# Side-chain edits in a nanobody against a receiver domain-containing protein

The target is the cyclic-phosphate processing Receiver domain-containing protein.

Target sequence: MYLILNLLEVFMFLWLDDNRKPPEYVISTGKTYWAHDRDTFMKCINNHMKEIKEVSLDNDLGIKDFEGKDAFLIIEALLYSNNLNNLKTIYIHSHNSSAVDYMYSAKDSFKDKYNVDVILRRY

Starting nanobody, numbered sequentially along the chain: QLQLVESGGGLVQAGGSLRLSCTASGSTLVMGWFRQGPGKEREFVAYIVVGSGRTYYADSVKGRFTISRDNAKNTLYLQMNSLKSEDTAVYYCAAYYLPGGLFAEVWGKGTRVTVSS

Every structure and binding outcome here comes from computation, and none from experimental measurement.

## Round 1: F103Y

The first edit adds a hydroxyl to binder Phe103, which lies against the target's Met42, Ile45, Ile74 and Leu78 and hydrogen-bonds through its backbone to Asn46. The result is a predicted loss, so the starting design remains the template, the best design so far.

Tyr103 keeps these contacts except the one with Leu78, and binder Leu102 now meets target Asn46. This largely hydrophobic patch may have little room for a longer side chain with a polar tip.

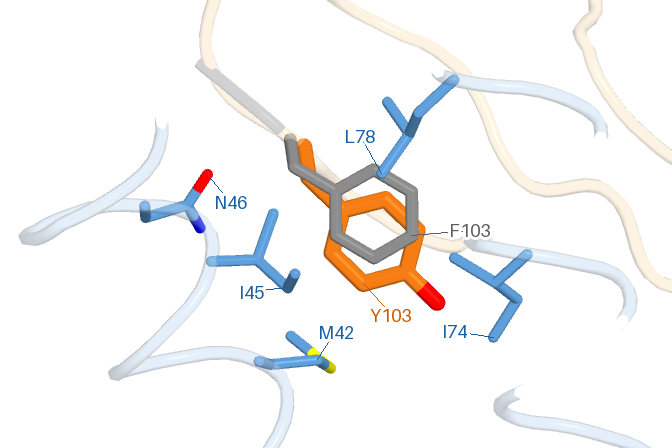
F103Y, with the old side chain in gray, the new one in orange, and target Met42, Ile45, Asn46, Ile74 and Leu78 in blue. Only one of the repeated predictions is pictured each time, with dashes for its possible hydrogen bonds; the text counts only contacts that most of the models share.

## Round 2: Y96L

Leucine replaces binder Tyr96, which hydrogen-bonds to target Arg38 and rests on Met42 and Ile74. A large predicted loss follows, and the edit is dropped.

Leu96 touches only Ile74. Binder Phe34 and Arg42 also lose contact with target Asp65, and Arg42 is no longer near Arg38. Leucine probably lacks the reach and the polar group needed to span tyrosine's partners.

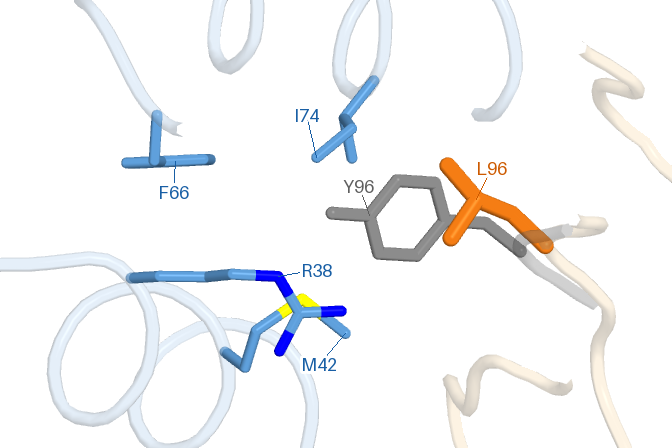
Y96L beside target Arg38, Met42, Phe66 and Ile74.

## Round 3: E105F

Binder Glu105, which forms a salt bridge with target Arg38 and touches Met42, becomes phenylalanine. This brings a predicted gain, and the variant becomes the template.

Phe105 lies against both Arg38 and Met42. Binder Arg42 gives up its salt bridge to target Asp65 but also leaves the vicinity of the like-charged Arg38. A ring covering methionine and arginine may be worth more here than a charge pair, although reduced repulsion could also contribute.

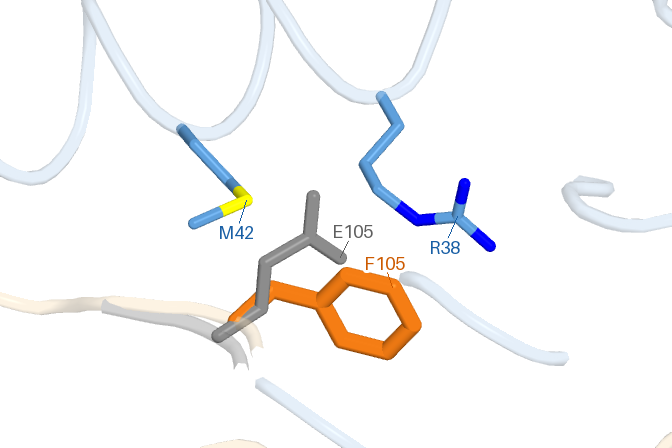
E105F with target Arg38 and Met42.

## Round 4: Y96K

Lysine takes the place of binder Tyr96, the partner of target Arg38, Met42 and Ile74. The predicted loss is large, and the template keeps its tyrosine.

The variant cannot be placed reliably, so no new contacts can be described. One plausible cause is that the edit brings a positive charge toward Arg38 and a nonpolar surface while removing the ring.

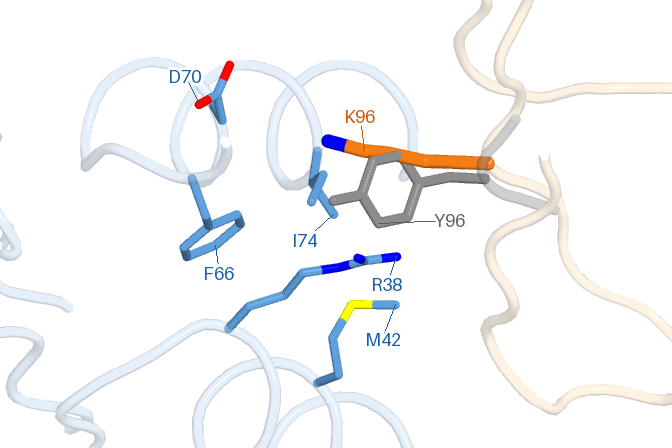
Y96K with target Arg38, Met42, Phe66, Asp70 and Ile74.

## Round 5: Y96G

Glycine removes the side chain with which binder Tyr96 reaches target Arg38, Met42 and Ile74. The variant shows a predicted loss and is set aside.

Gly96 makes no lasting contact. Binder Phe103 parts from target Ile45, and binder Phe105 from Arg38, suggesting that tyrosine also supports its neighbours. New contacts elsewhere, including a restored salt bridge from binder Arg42 to target Asp65, may soften the cost.

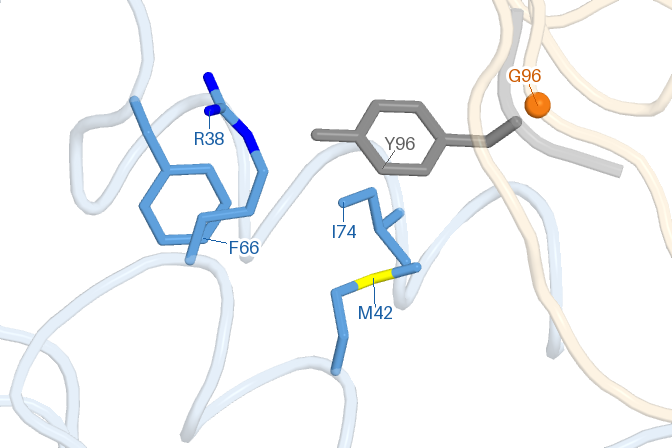
Y96G near target Arg38, Met42, Phe66 and Ile74.

## Round 6: F103T

Small, polar threonine replaces binder Phe103 on the patch formed by target Met42, Ile45, Ile74 and Leu78. Predicted binding is essentially unchanged, and the template stands.

Of that patch, Thr103 touches only Met42, but it keeps the backbone hydrogen bond to target Asn46 and also bonds to it through the side chain. Farther away, binder Arg54 trades target Tyr102 for Ser109. The added polar contact may offset the lost packing, and the ring appears dispensable.

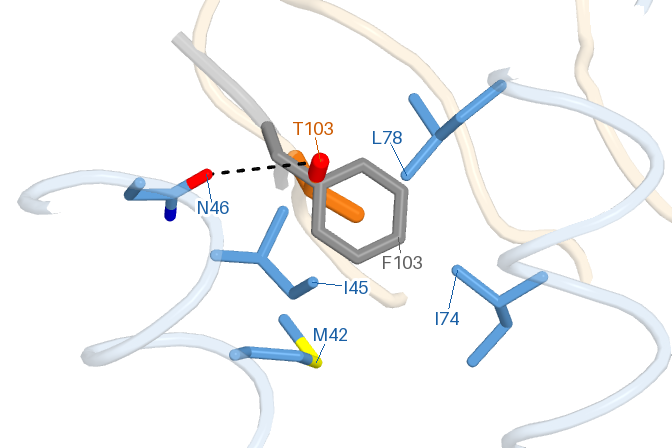
F103T among target Met42, Ile45, Asn46, Ile74 and Leu78.

## Round 7: Y47F

This edit strips the hydroxyl from binder Tyr47, which hydrogen-bonds to target Asp70 and sits against Asp70 and Leu73. Neither a gain nor a loss is predicted, so tyrosine stays.

Phe47 retains the packing without the hydrogen bond, while binder Arg54 shifts its hydrogen bonding from target Tyr102 to Ser109. The bond to Asp70 seems to add little, perhaps because water can satisfy the carboxylate equally well.

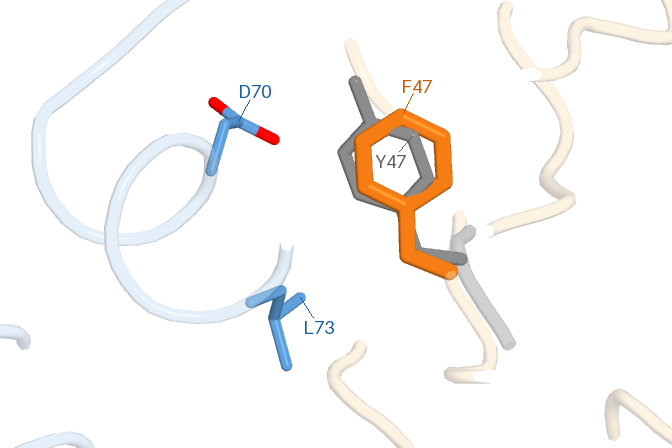
Y47F beside target Asp70 and Leu73.

## Round 8: Y96L

Leucine again replaces binder Tyr96, now in the template carrying Phe105, where the tyrosine still engages target Arg38, Met42 and Ile74. The outcome is a large predicted loss, and the edit is not kept.

As before, Leu96 reaches only Ile74. Binder Arg54 lets go of target Tyr102, while binder Tyr56 picks up target Leu73 and Glu76. Phe105 apparently cannot stand in for Tyr96, even though both touch Arg38 and Met42.

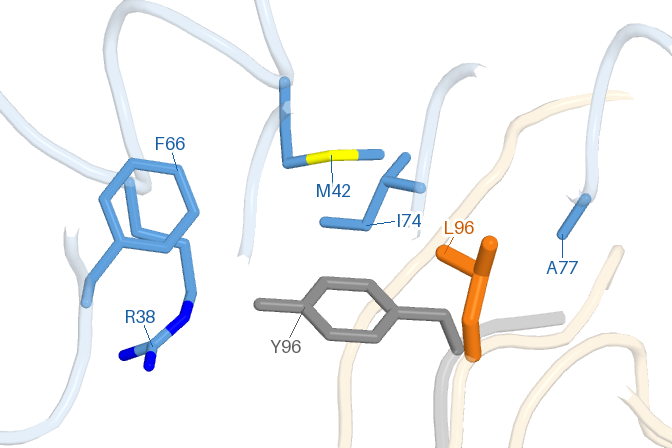
Y96L with target Arg38, Met42, Phe66, Ile74 and Ala77.

## Round 9: S52T

Binder Ser52, which hydrogen-bonds to target Glu76, acquires a methyl group by becoming threonine. A predicted gain results, and S52T joins E105F in the template.

Thr52 preserves the bond to Glu76 and adds packing against target Tyr80, although binder Tyr96 slips off target Met42. The likely benefit is that threonine covers a neighbouring aromatic surface without giving up the hydroxyl.

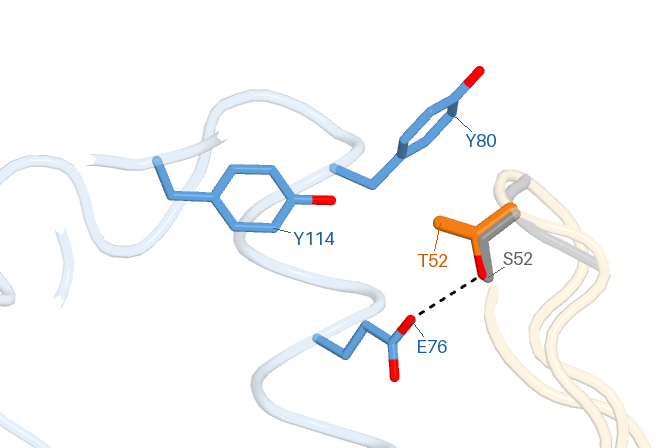
S52T with target Glu76, Tyr80 and Tyr114.

## Round 10: F103W

Tryptophan enlarges the ring of binder Phe103, which contacts target Met42, Ile45, Ile74 and Leu78. The edit causes a large predicted loss and is discarded.

Trp103 has the same partners, including the backbone bond to target Asn46, and binder Leu102 gains a contact with Asn46. The contacts alone do not explain the loss. Taken with F103Y, it suggests that side chains larger than phenylalanine crowd this site.

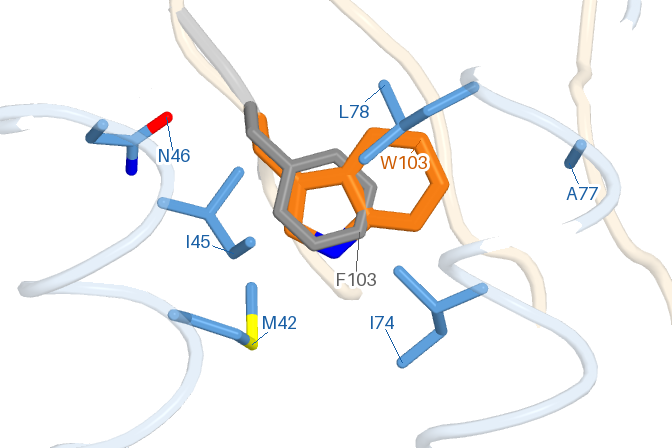
F103W among target Met42, Ile45, Asn46, Ile74, Ala77 and Leu78.

## Round 11: Y47H

Histidine replaces binder Tyr47, whose ring lies on target Asp70 and Leu73 with a hydrogen bond to Asp70. The prediction stays about level, leaving the template as it is.

His47 reproduces both the bond and the packing, and binder Tyr96 regains target Met42. Since tyrosine, phenylalanine and histidine fare alike, a flat ring of varying polarity seems sufficient here.

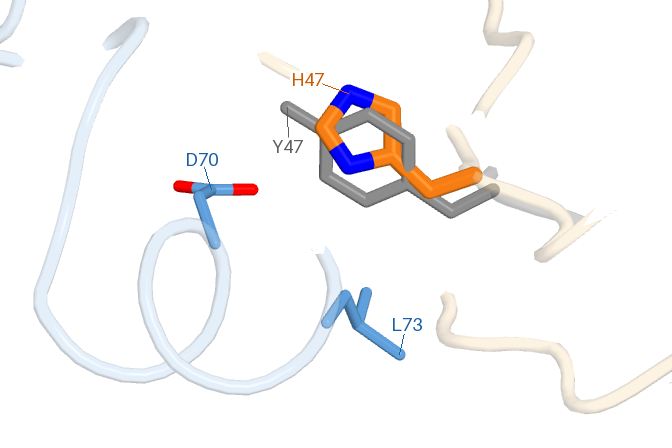
Y47H next to target Asp70 and Leu73.

## Round 12: T55S

Binder Thr55, which only grazes target Tyr102, is trimmed to serine. No appreciable change is predicted, and the edit is not carried forward.

Ser55 is just as marginal to Tyr102, while binder Tyr96 again recovers target Met42. The threonine methyl probably lies too far from the target to matter.

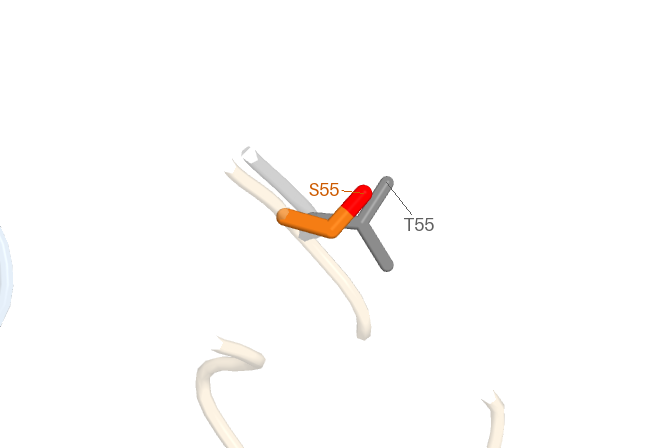
T55S, with no target residue near enough to be drawn.

## Round 13: Y96R

Arginine replaces binder Tyr96, which in this template hydrogen-bonds to target Arg38 and touches Ile74. With a large predicted loss, the variant is rejected.

Its placement is too uncertain for contacts to be assigned. The parallel with lysine suggests that a positive charge is poorly suited to a site beside Arg38, and that length alone cannot replace tyrosine.

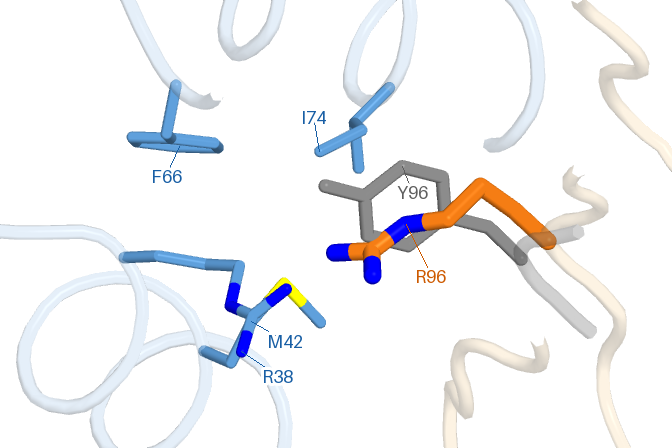
Y96R with target Arg38, Met42, Phe66 and Ile74.

## Round 14: F103L

Binder Phe103, still resting on target Met42, Ile45, Ile74 and Leu78, becomes leucine. The edit yields a predicted gain and enters the template.

Leu103 gives up Leu78 but keeps the rest of the patch and the backbone bond to target Asn46, which binder Leu102 now also touches. Tyr103 has the same partners with the opposite outcome, so the difference probably lies in fit and polarity. Leucine may sit more easily than the rings while covering more hydrophobic surface than threonine.

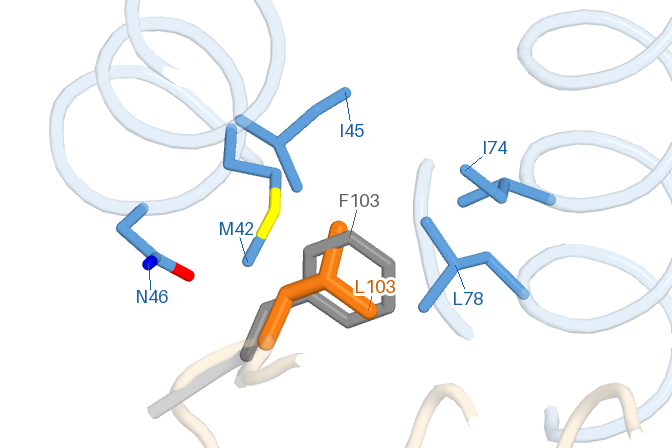
F103L among target Met42, Ile45, Asn46, Ile74 and Leu78.

## Round 15: Y56V

Valine replaces binder Tyr56, which leans on target Lys69 and Tyr102. Modelled binding holds roughly steady, and the template retains tyrosine.

Val56 reaches both partners despite its smaller size. Modest nonpolar contact appears to be enough, with no evident need for the ring or its hydroxyl.

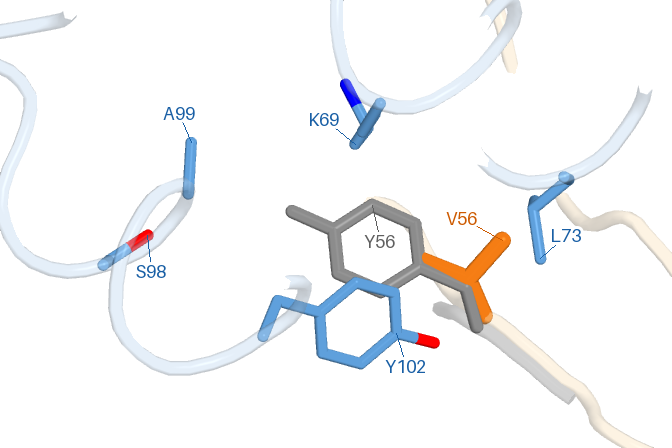
Y56V with target Lys69, Leu73, Ser98, Ala99 and Tyr102.

## Round 16: L102H

Binder Leu102, in contact with target Asn46, is changed to histidine. The predicted effect is neutral, so leucine remains.

His102 merely brushes Asn46. This contact probably contributes little, which agrees with its earlier appearance alongside both predicted losses and a predicted gain.

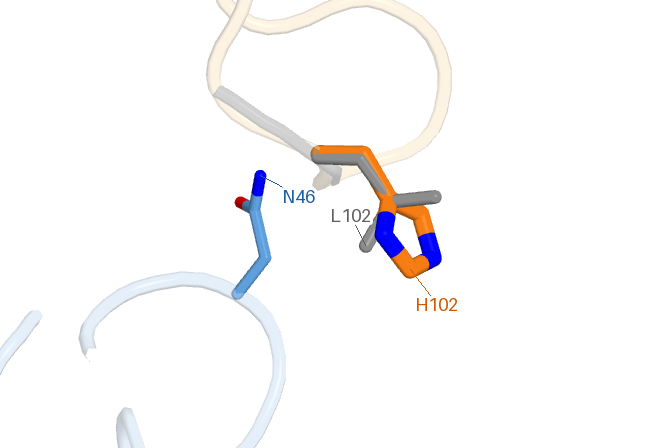
L102H beside target Asn46.

## Final design

The best design overall is the template from round 14, carrying E105F, S52T and F103L. It shows a large predicted gain over the start, and its interface is modelled with confidence.

Final sequence: QLQLVESGGGLVQAGGSLRLSCTASGSTLVMGWFRQGPGKEREFVAYIVVGTGRTYYADSVKGRFTISRDNAKNTLYLQMNSLKSEDTAVYYCAAYYLPGGLLAFVWGKGTRVTVSS

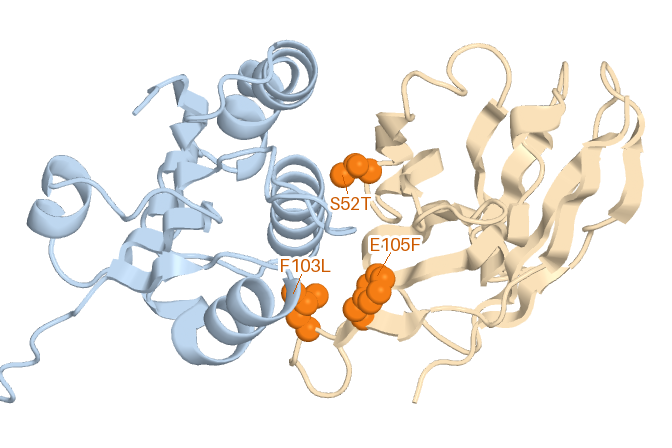
The whole final complex, with the target in pale blue, the binder in pale orange and the side chains that differ from the start as orange spheres.

## What the predictions favor

On the target's helical surface around Arg38, Met42, Ile45 and Ile74, the predictions favor well-fitted packing from binder positions 96, 103 and 105. Tyrosine at 96 combines a ring with a hydrogen bond to Arg38, and every replacement tried gives a predicted loss. Position 103 does best with a medium-sized hydrophobic residue, leucine, with its backbone bonded to target Asn46. At 105, phenylalanine is preferred to glutamate, even at the cost of a salt bridge.

Elsewhere, threonine at binder position 52 is favored over serine, pairing a hydrogen bond to target Glu76 with contact on Tyr80. Binder position 47 accepts each ring tried, and positions 55, 56 and 102 tolerate their substitutions. The final model also places binder Arg54 in a salt bridge with target Glu76, and binder Val49 and Leu98 on target Leu73 and Leu78 respectively, though no edit tests their importance.

The predictions argue against lysine, arginine, leucine or glycine at binder position 96, and against rings larger than phenylalanine at 103.